Variants of an antibody Fv against a DUF3263 protein

Our target is a DUF3263 domain-containing protein from Actinomycetes. The site we are considering is mostly helical, with a few loop residues, and rich in charged side chains. Every structure and outcome here is a computed prediction, and no binding has been measured.

Here is the target: MSSASRDQLSEQERAILRLEEQRFRYSGAKDRAIRDRTGLTPTAYYQVLNALLDRQASMAYRPLLVQRLRAMRGTRRRAVRPSPSLQPSPSQEN

And here is the starting Fv: VH: QITLKESGPTLVKPTQTLTLTCTFSGFSLSTAGIAVSWIRQPPGKALEWLASITRNGLADYNPSLKSRLTVTKDTSKNQVVLTMTNMDPVDTATYYCARTHLGELDYWGQGTLVTVSS VL: DIQMTQSPSSLSTSVGDRVTITCRASQDISLNLAWYQQKPGKAPKLLIYDADLLQSGVASRFSGSGSGTDFTFTISSLQPEDVATYFCQQSANDTYTFGQGTKLEIK

A model of the two together, with the target as the first chain:
Amino acid sequence: MSSASRDQLSEQERAILRLEEQRFRYSGAKDRAIRDRTGLTPTAYYQVLNALLDRQASMAYRPLLVQRLRAMRGTRRRAVRPSPSLQPSPSQEN
Amino acid sequence: QITLKESGPTLVKPTQTLTLTCTFSGFSLSTAGIAVSWIRQPPGKALEWLASITRNGLADYNPSLKSRLTVTKDTSKNQVVLTMTNMDPVDTATYYCARTHLGELDYWGQGTLVTVSS
Amino acid sequence: DIQMTQSPSSLSTSVGDRVTITCRASQDISLNLAWYQQKPGKAPKLLIYDADLLQSGVASRFSGSGSGTDFTFTISSLQPEDVATYFCQQSANDTYTFGQGTKLEIK
Repeated sequence: MSSASRDQLSEQERAILRLEEQRFRYSGAKDRAIRDRTGLTPTAYYQVLNALLDRQASMAYRPLLVQRLRAMRGTRRRAVRPSPSLQPSPSQEN
Repeated sequence: QITLKESGPTLVKPTQTLTLTCTFSGFSLSTAGIAVSWIRQPPGKALEWLASITRNGLADYNPSLKSRLTVTKDTSKNQVVLTMTNMDPVDTATYYCARTHLGELDYWGQGTLVTVSS
Repeated sequence: DIQMTQSPSSLSTSVGDRVTITCRASQDISLNLAWYQQKPGKAPKLLIYDADLLQSGVASRFSGSGSGTDFTFTISSLQPEDVATYFCQQSANDTYTFGQGTKLEIK
């Protein structure tokens, strides 16, 4: 994996992926880290994260993380009130 | 040009409170993803992280020292202040402040040696 | 608390030799590891971040690798100016822990 591929991500985009690698014992701790490290609200953060997961540069930067997060997407709903027009089925059909 | 500089007393007596100031330039603590951290190094020994503070003003502390540490900031003055209570000779060390960016300490001050003795 | 253990504690080798230093974390820290160089009487200098990314202005003979708990720092061809103590540092979970250091000397 070349470092030039990973350099296509902004500092904020890298901060988002680093934050997803960390474990937080309390949900409030993650929300604080989101605001402090990315400057985003948690709602905006997850919107950016979802788009970021589909980028090749993210796969180059953190391949195992991105693979795991892509697999988990849609198997567990966000706690924030979802829009029905944007929400895929929550079922875990294979 | 990013710089940091530690200032404060170089000699402290046992039981006294140490107060050190980090004055920095070339960056702002109001920037997301930026913190200022305090690290110490006893002569000939490993580095030990003490505390970090971000723009929200809440500090994270080394759990083994948390009861003795307070870090505050003044963003308008580009300063961060470390207070460490009940100093002991084992606390003799070079104290550094450093900028933290994305979890890494990318710029360091020159350090200030604080000796704790009677 | 995440402990970082470096190996070896000291190393003496020749100019031009390949140098390898290892760092082990007591728990999975993913890629949240940095390497620092500290020359006598000076503050540490960041060399490697995110386990394998070279900091700007750092010579290309320095490199890092690893993930999870086991990490390696390499100098491909030792130069006289590389005499220093090298430290790893983890940044997982909003805490920072340093390895005890590896003192590198030239024979």

HC and LC mark the binder's heavy and light chains, each numbered sequentially. We compare every mutant with the baseline, meaning the best design so far.

We begin with LC S30H and LC D50V, which our model estimates diminish binding. Neither this mutant nor the start settles into a reliable position on the target, so contacts cannot tell us why. The start remains the baseline.

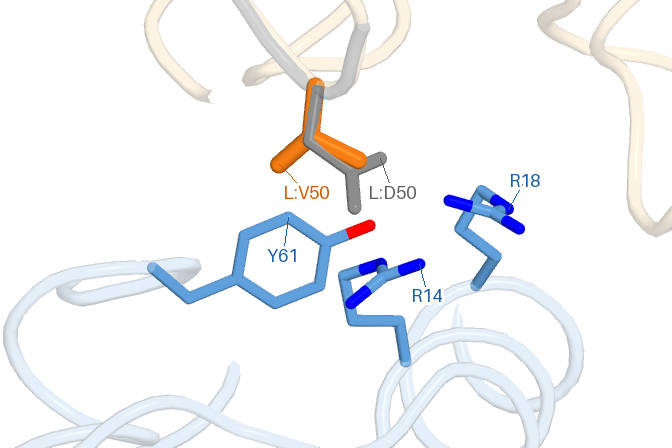
LC D50V near target Arg14, Arg18 and Tyr61, with the old binder laid onto the new pose (old side chain gray, new orange, target residues blue). Each close-up shows one of several predicted models, with close polar atoms joined by dashes; only those that persist from model to model count as bonds in the text.

Relative to the baseline, LC L31H with LC N32K makes the predicted interaction weaker. Both edits sit in CDR-L1, but the placement is again too uncertain to interpret, and we keep neither.

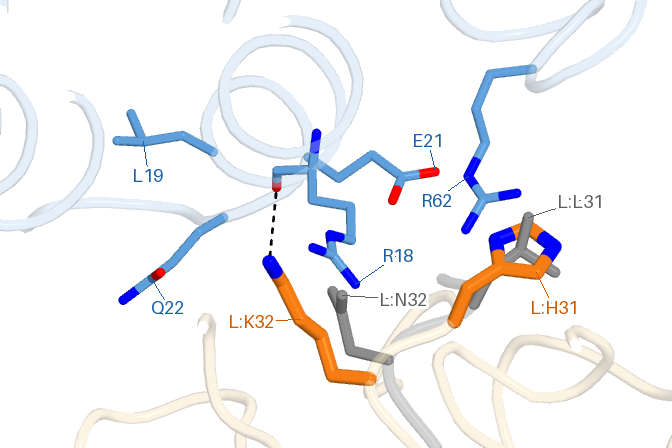
LC L31H and N32K with target Arg18, Glu21 and Arg62.

Under HC A32W and LC A92L, the interface is expected to become stronger. We now have a well-defined complex. In CDR-H1, HC Trp32 lies against target Glu11, Gln12, Arg37, Thr38 and Gly39, while LC Leu92 in CDR-L3 meets target Gln22. Larger side chains plausibly offer more surface than the alanines, though we cannot divide the credit. Both edits enter the baseline.

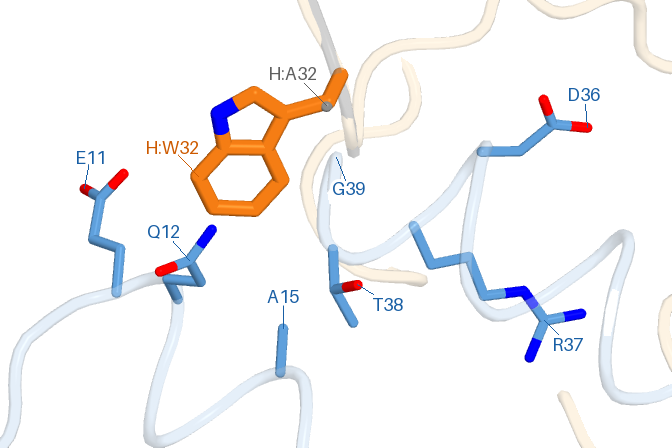
HC A32W with target Glu11, Gln12, Arg37, Thr38 and Gly39.

Computed scoring places HC L58E with HC H101N far below the baseline. HC Leu58 in CDR-H2 rests against target Arg32, and HC His101 in CDR-H3 hydrogen-bonds to target Glu11. With both replaced, the binder has no dependable placement, so we cannot trace the cause. The baseline stands.

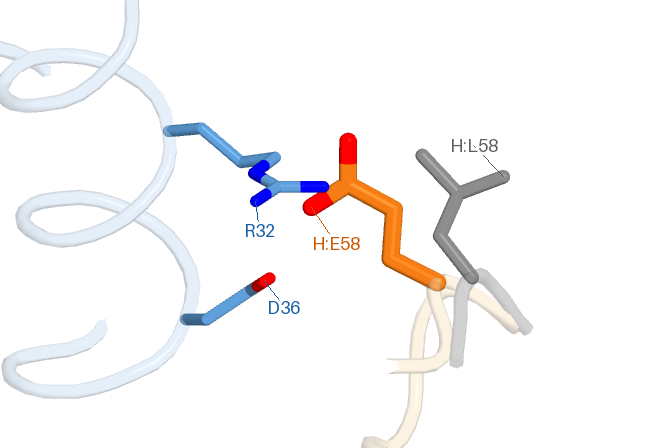
HC L58E, laid onto the earlier design's pose, near target Arg32 and Asp36.

LC S30G with LC D94G appears detrimental to predicted binding. In the baseline, LC Ser30 hydrogen-bonds to target Glu21, and LC Asp94 forms a salt bridge with target Arg37. Glycine removes those side chains and may loosen the loops, but the mutant's pose is too uncertain to check. We set it aside.

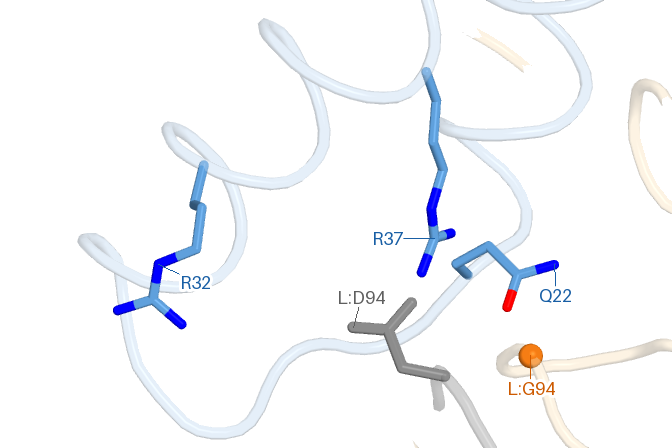
LC D94G with target Gln22, Arg32 and Arg37.

Our model estimates that HC L102I with HC G103F greatly boosts binding. In CDR-H3, HC Gly103 only grazes target Arg18, whereas phenylalanine lies against target Arg18, Leu19, Gln22 and Arg37. HC Ile102 keeps the leucine's contact with target Ala15, and its backbone hydrogen bond moves from target Arg18 to Arg37. Neither it nor HC Trp32 now packs against target Glu11. The ring probably fills space beside the long target side chains, although the edits are not tested separately. This is our new baseline.

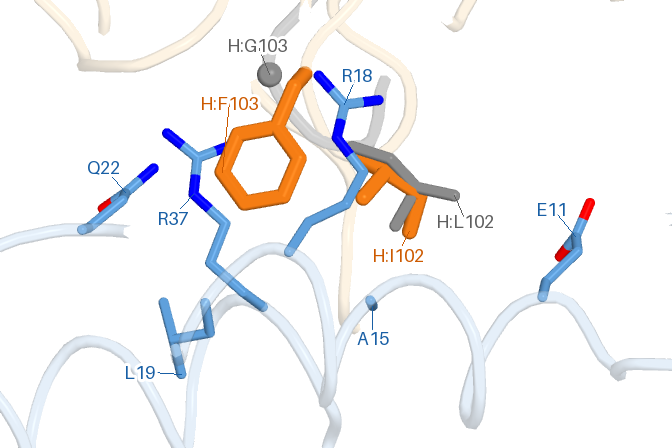
HC L102I and G103F with target Ala15, Arg18, Leu19, Gln22 and Arg37.

Compared with that baseline, HC G33K with LC S30Y makes the modelled interaction much weaker. HC Lys33 gains a salt bridge to target Glu11, but the glycine's backbone hydrogen bond to target Asp36 disappears, as do contacts from HC Thr54 and Asn56 to that aspartate. LC Tyr30 touches target Glu21 without the serine's hydrogen bond. The new charge pair seemingly cannot repay these losses, and we drop both edits.

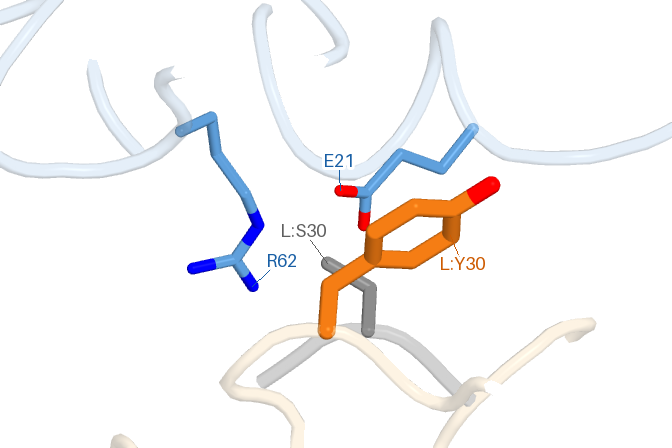
LC S30Y with target Glu21 and Arg62.

Under HC W32N and LC D50E, the interface is predicted to become much weaker. Of the tryptophan's broad footprint, HC Asn32 retains only target Thr38. In CDR-L2, LC Glu50 preserves the aspartate's salt bridges to target Arg18 and Arg62 and its hydrogen bond to Tyr61, but loses a backbone hydrogen bond to target Arg6. Either edit could be responsible, and neither is kept.

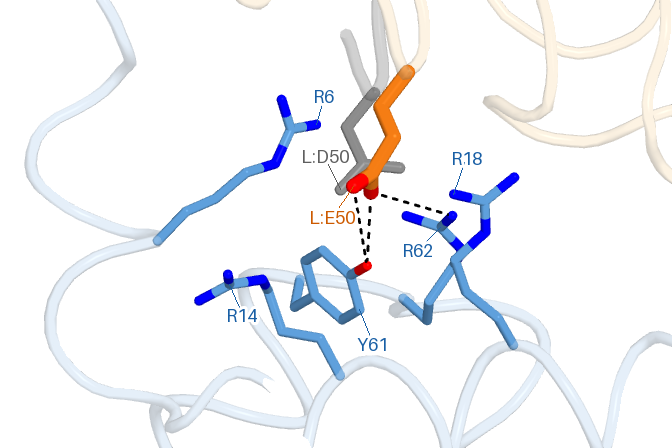
LC D50E with target Arg6, Arg18, Tyr61 and Arg62.

The prediction places HC W32A with HC E104D below the baseline. Alanine likewise reaches only target Thr38, and HC Asp104 loses the glutamate's salt bridge to target Arg18. Aspartate has the same charge but is a methylene shorter, so reach may matter here. The baseline is unchanged.

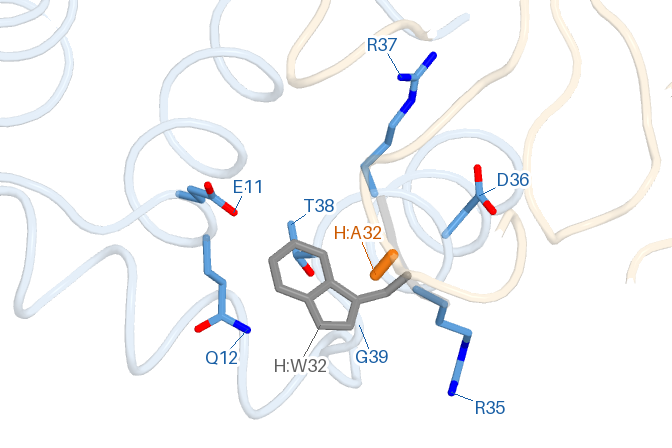
HC W32A with target Gln12, Arg37, Thr38 and Gly39.

HC L58H with LC S91D appears beneficial to predicted binding. HC His58 keeps the leucine's packing against target Arg32 and adds a hydrogen bond. In CDR-L3, LC Asp91 replaces the serine's hydrogen bond to target Arg18 with a salt bridge, retaining the backbone bond. Meanwhile HC Glu104 switches from target Arg18 to Arg14, which HC Ile102 now touches too. HC Trp32 regains target Glu11, while HC Asp60 loses its bridge to target Arg32. Better pairing of the arginines overall may explain the gain, and both edits join the baseline.

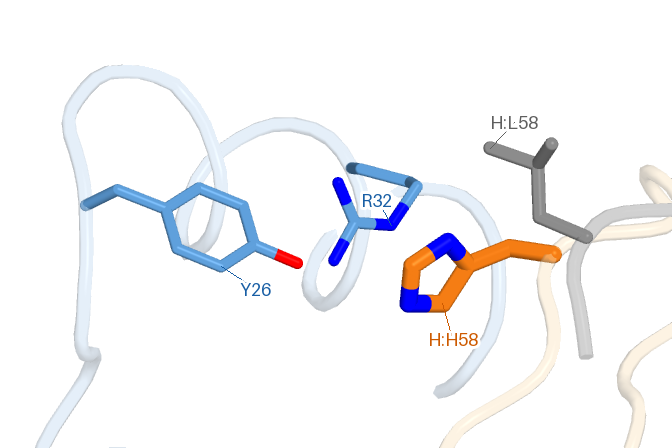
HC L58H with target Tyr26 and Arg32.

Our model estimates that HC H58Y with HC E104D sharply diminishes binding. Tyrosine still lies against target Arg32, but without the hydrogen bond. Target Arg14 loses its salt bridge to HC position 104 and its packing with HC Ile102 and LC Tyr49, although LC Leu92 gains a backbone hydrogen bond to target Gln22. The shorter acid is again a suspect, and we keep the baseline.

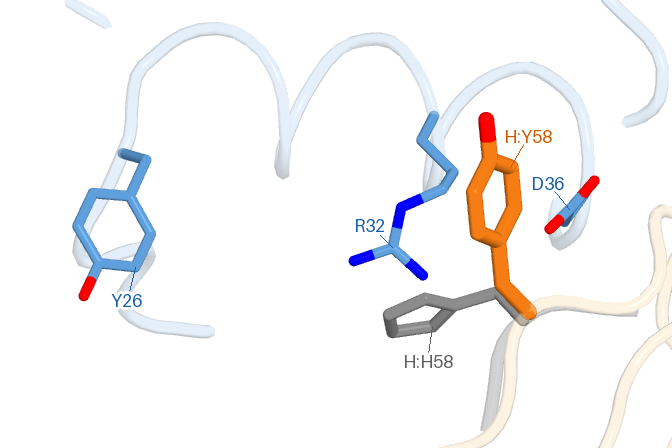
HC H58Y with target Tyr26, Arg32 and Asp36.

Relative to the baseline, HC T54S with HC N56K leaves the predicted interaction about the same. Both CDR-H2 positions still touch target Asp36. Serine preserves the threonine's hydrogen bond, while lysine gives up the asparagine's, suggesting that the latter bond is dispensable. We carry neither forward.

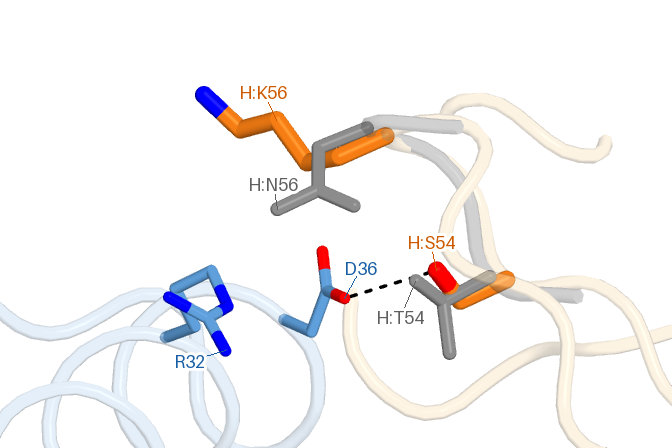
HC T54S and N56K with target Arg32 and Asp36.

Under HC G33M and HC I102E, the interface is expected to become much weaker. In the baseline, HC Gly33 bonds to the backbone of target Asp36, and HC Ile102 sits against target Glu11, Arg14 and Ala15. Methionine might crowd that close approach, and glutamate might repel target Glu11, but without a trustworthy mutant pose these are guesses. Both edits are dropped.

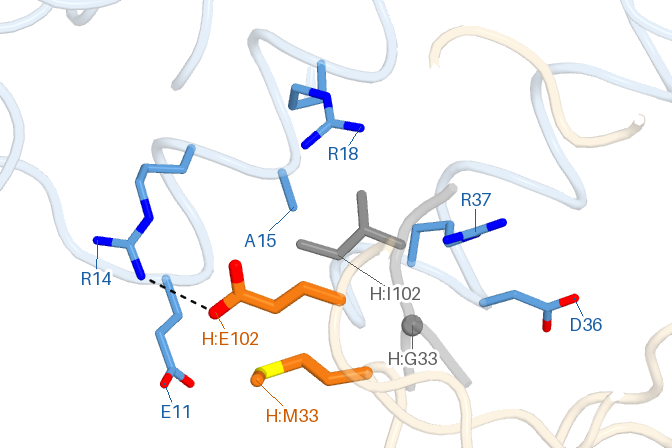
HC G33M and I102E with target Glu11, Arg14, Ala15 and Asp36.

Computed scoring puts HC W32A with LC D94G roughly level with the baseline. Alanine again touches only target Thr38, and LC Gly94 loses the aspartate's hydrogen bond to target Gln22 and salt bridge to Arg37. HC Gly33 gains a backbone hydrogen bond with target Arg37, which may compensate, but the contacts do not fully explain this tolerance. The baseline stays.

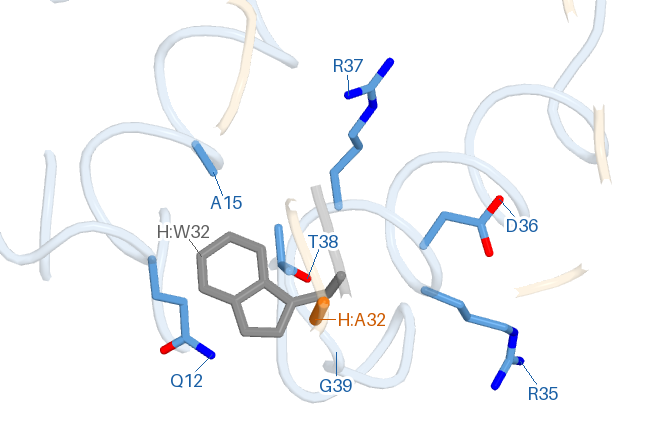
HC W32A with target Gln12, Asp36, Arg37 and Thr38.

HC H101K with HC F103Y appears largely inconsequential for predicted binding. Lysine trades the histidine's hydrogen bond to target Glu11 for a salt bridge. Tyrosine keeps a ring against target Arg18 and hydrogen-bonds to target Gln22 and Arg37. These gains may be offset by lost hydrogen bonds from HC Asn56 to target Asp36 and from HC Ile102 to target Arg37. We retain the baseline.

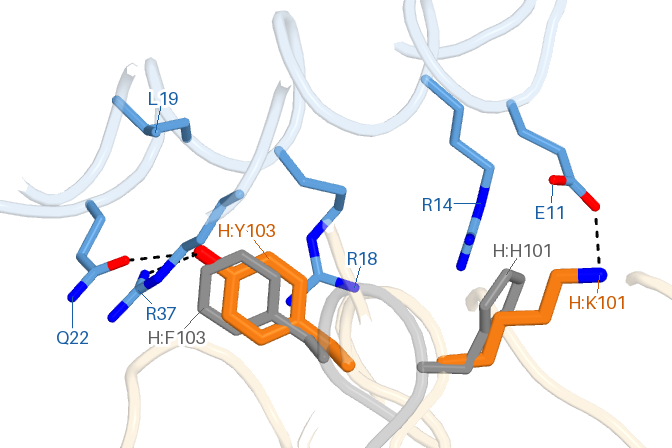
HC H101K and F103Y with target Glu11, Arg18, Gln22 and Arg37.

The best design overall therefore carries HC A32W, L58H, L102I and G103F with LC S91D and A92L. Its interface is confidently modelled, and its predicted binding ranks far above the start.

Here is its sequence: VH: QITLKESGPTLVKPTQTLTLTCTFSGFSLSTWGIAVSWIRQPPGKALEWLASITRNGHADYNPSLKSRLTVTKDTSKNQVVLTMTNMDPVDTATYYCARTHIFELDYWGQGTLVTVSS VL: DIQMTQSPSSLSTSVGDRVTITCRASQDISLNLAWYQQKPGKAPKLLIYDADLLQSGVASRFSGSGSGTDFTFTISSLQPEDVATYFCQQDLNDTYTFGQGTKLEIK

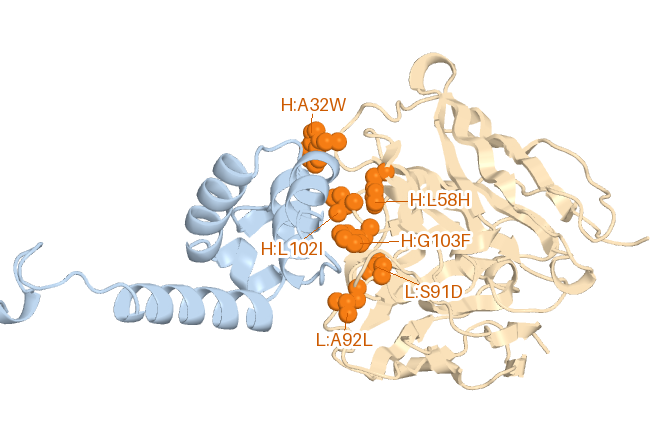
The final complex, with the target pale blue, the binder pale orange and side chains that differ from the start as orange spheres.

So what does this target want? The predictions favor acids that reach its arginines: HC Glu104 for target Arg14, LC Asp91 for Arg18, and LC Asp50 for both of those and Arg62. Beside them, they favor hydrophobic HC Ile102 and an aromatic ring at HC 103, against target Arg18. The preferred hydrogen-bonding partners are HC Gly33 and a small hydroxyl residue at HC 54 for target Asp36, HC His58 for target Arg32, and LC Ser30 and Asn32 for target Glu21. Histidine or lysine at HC 101 can engage target Glu11.

HC Trp32 covers a broad patch, yet it and LC Asp94 can be given up together at little predicted cost. The predictions argue against long side chains at HC 33, a shorter acid at HC 104, glutamate at HC 58 or 102, and replacing LC Ser30. Because the edits all come in pairs, each of these single-position preferences remains an inference.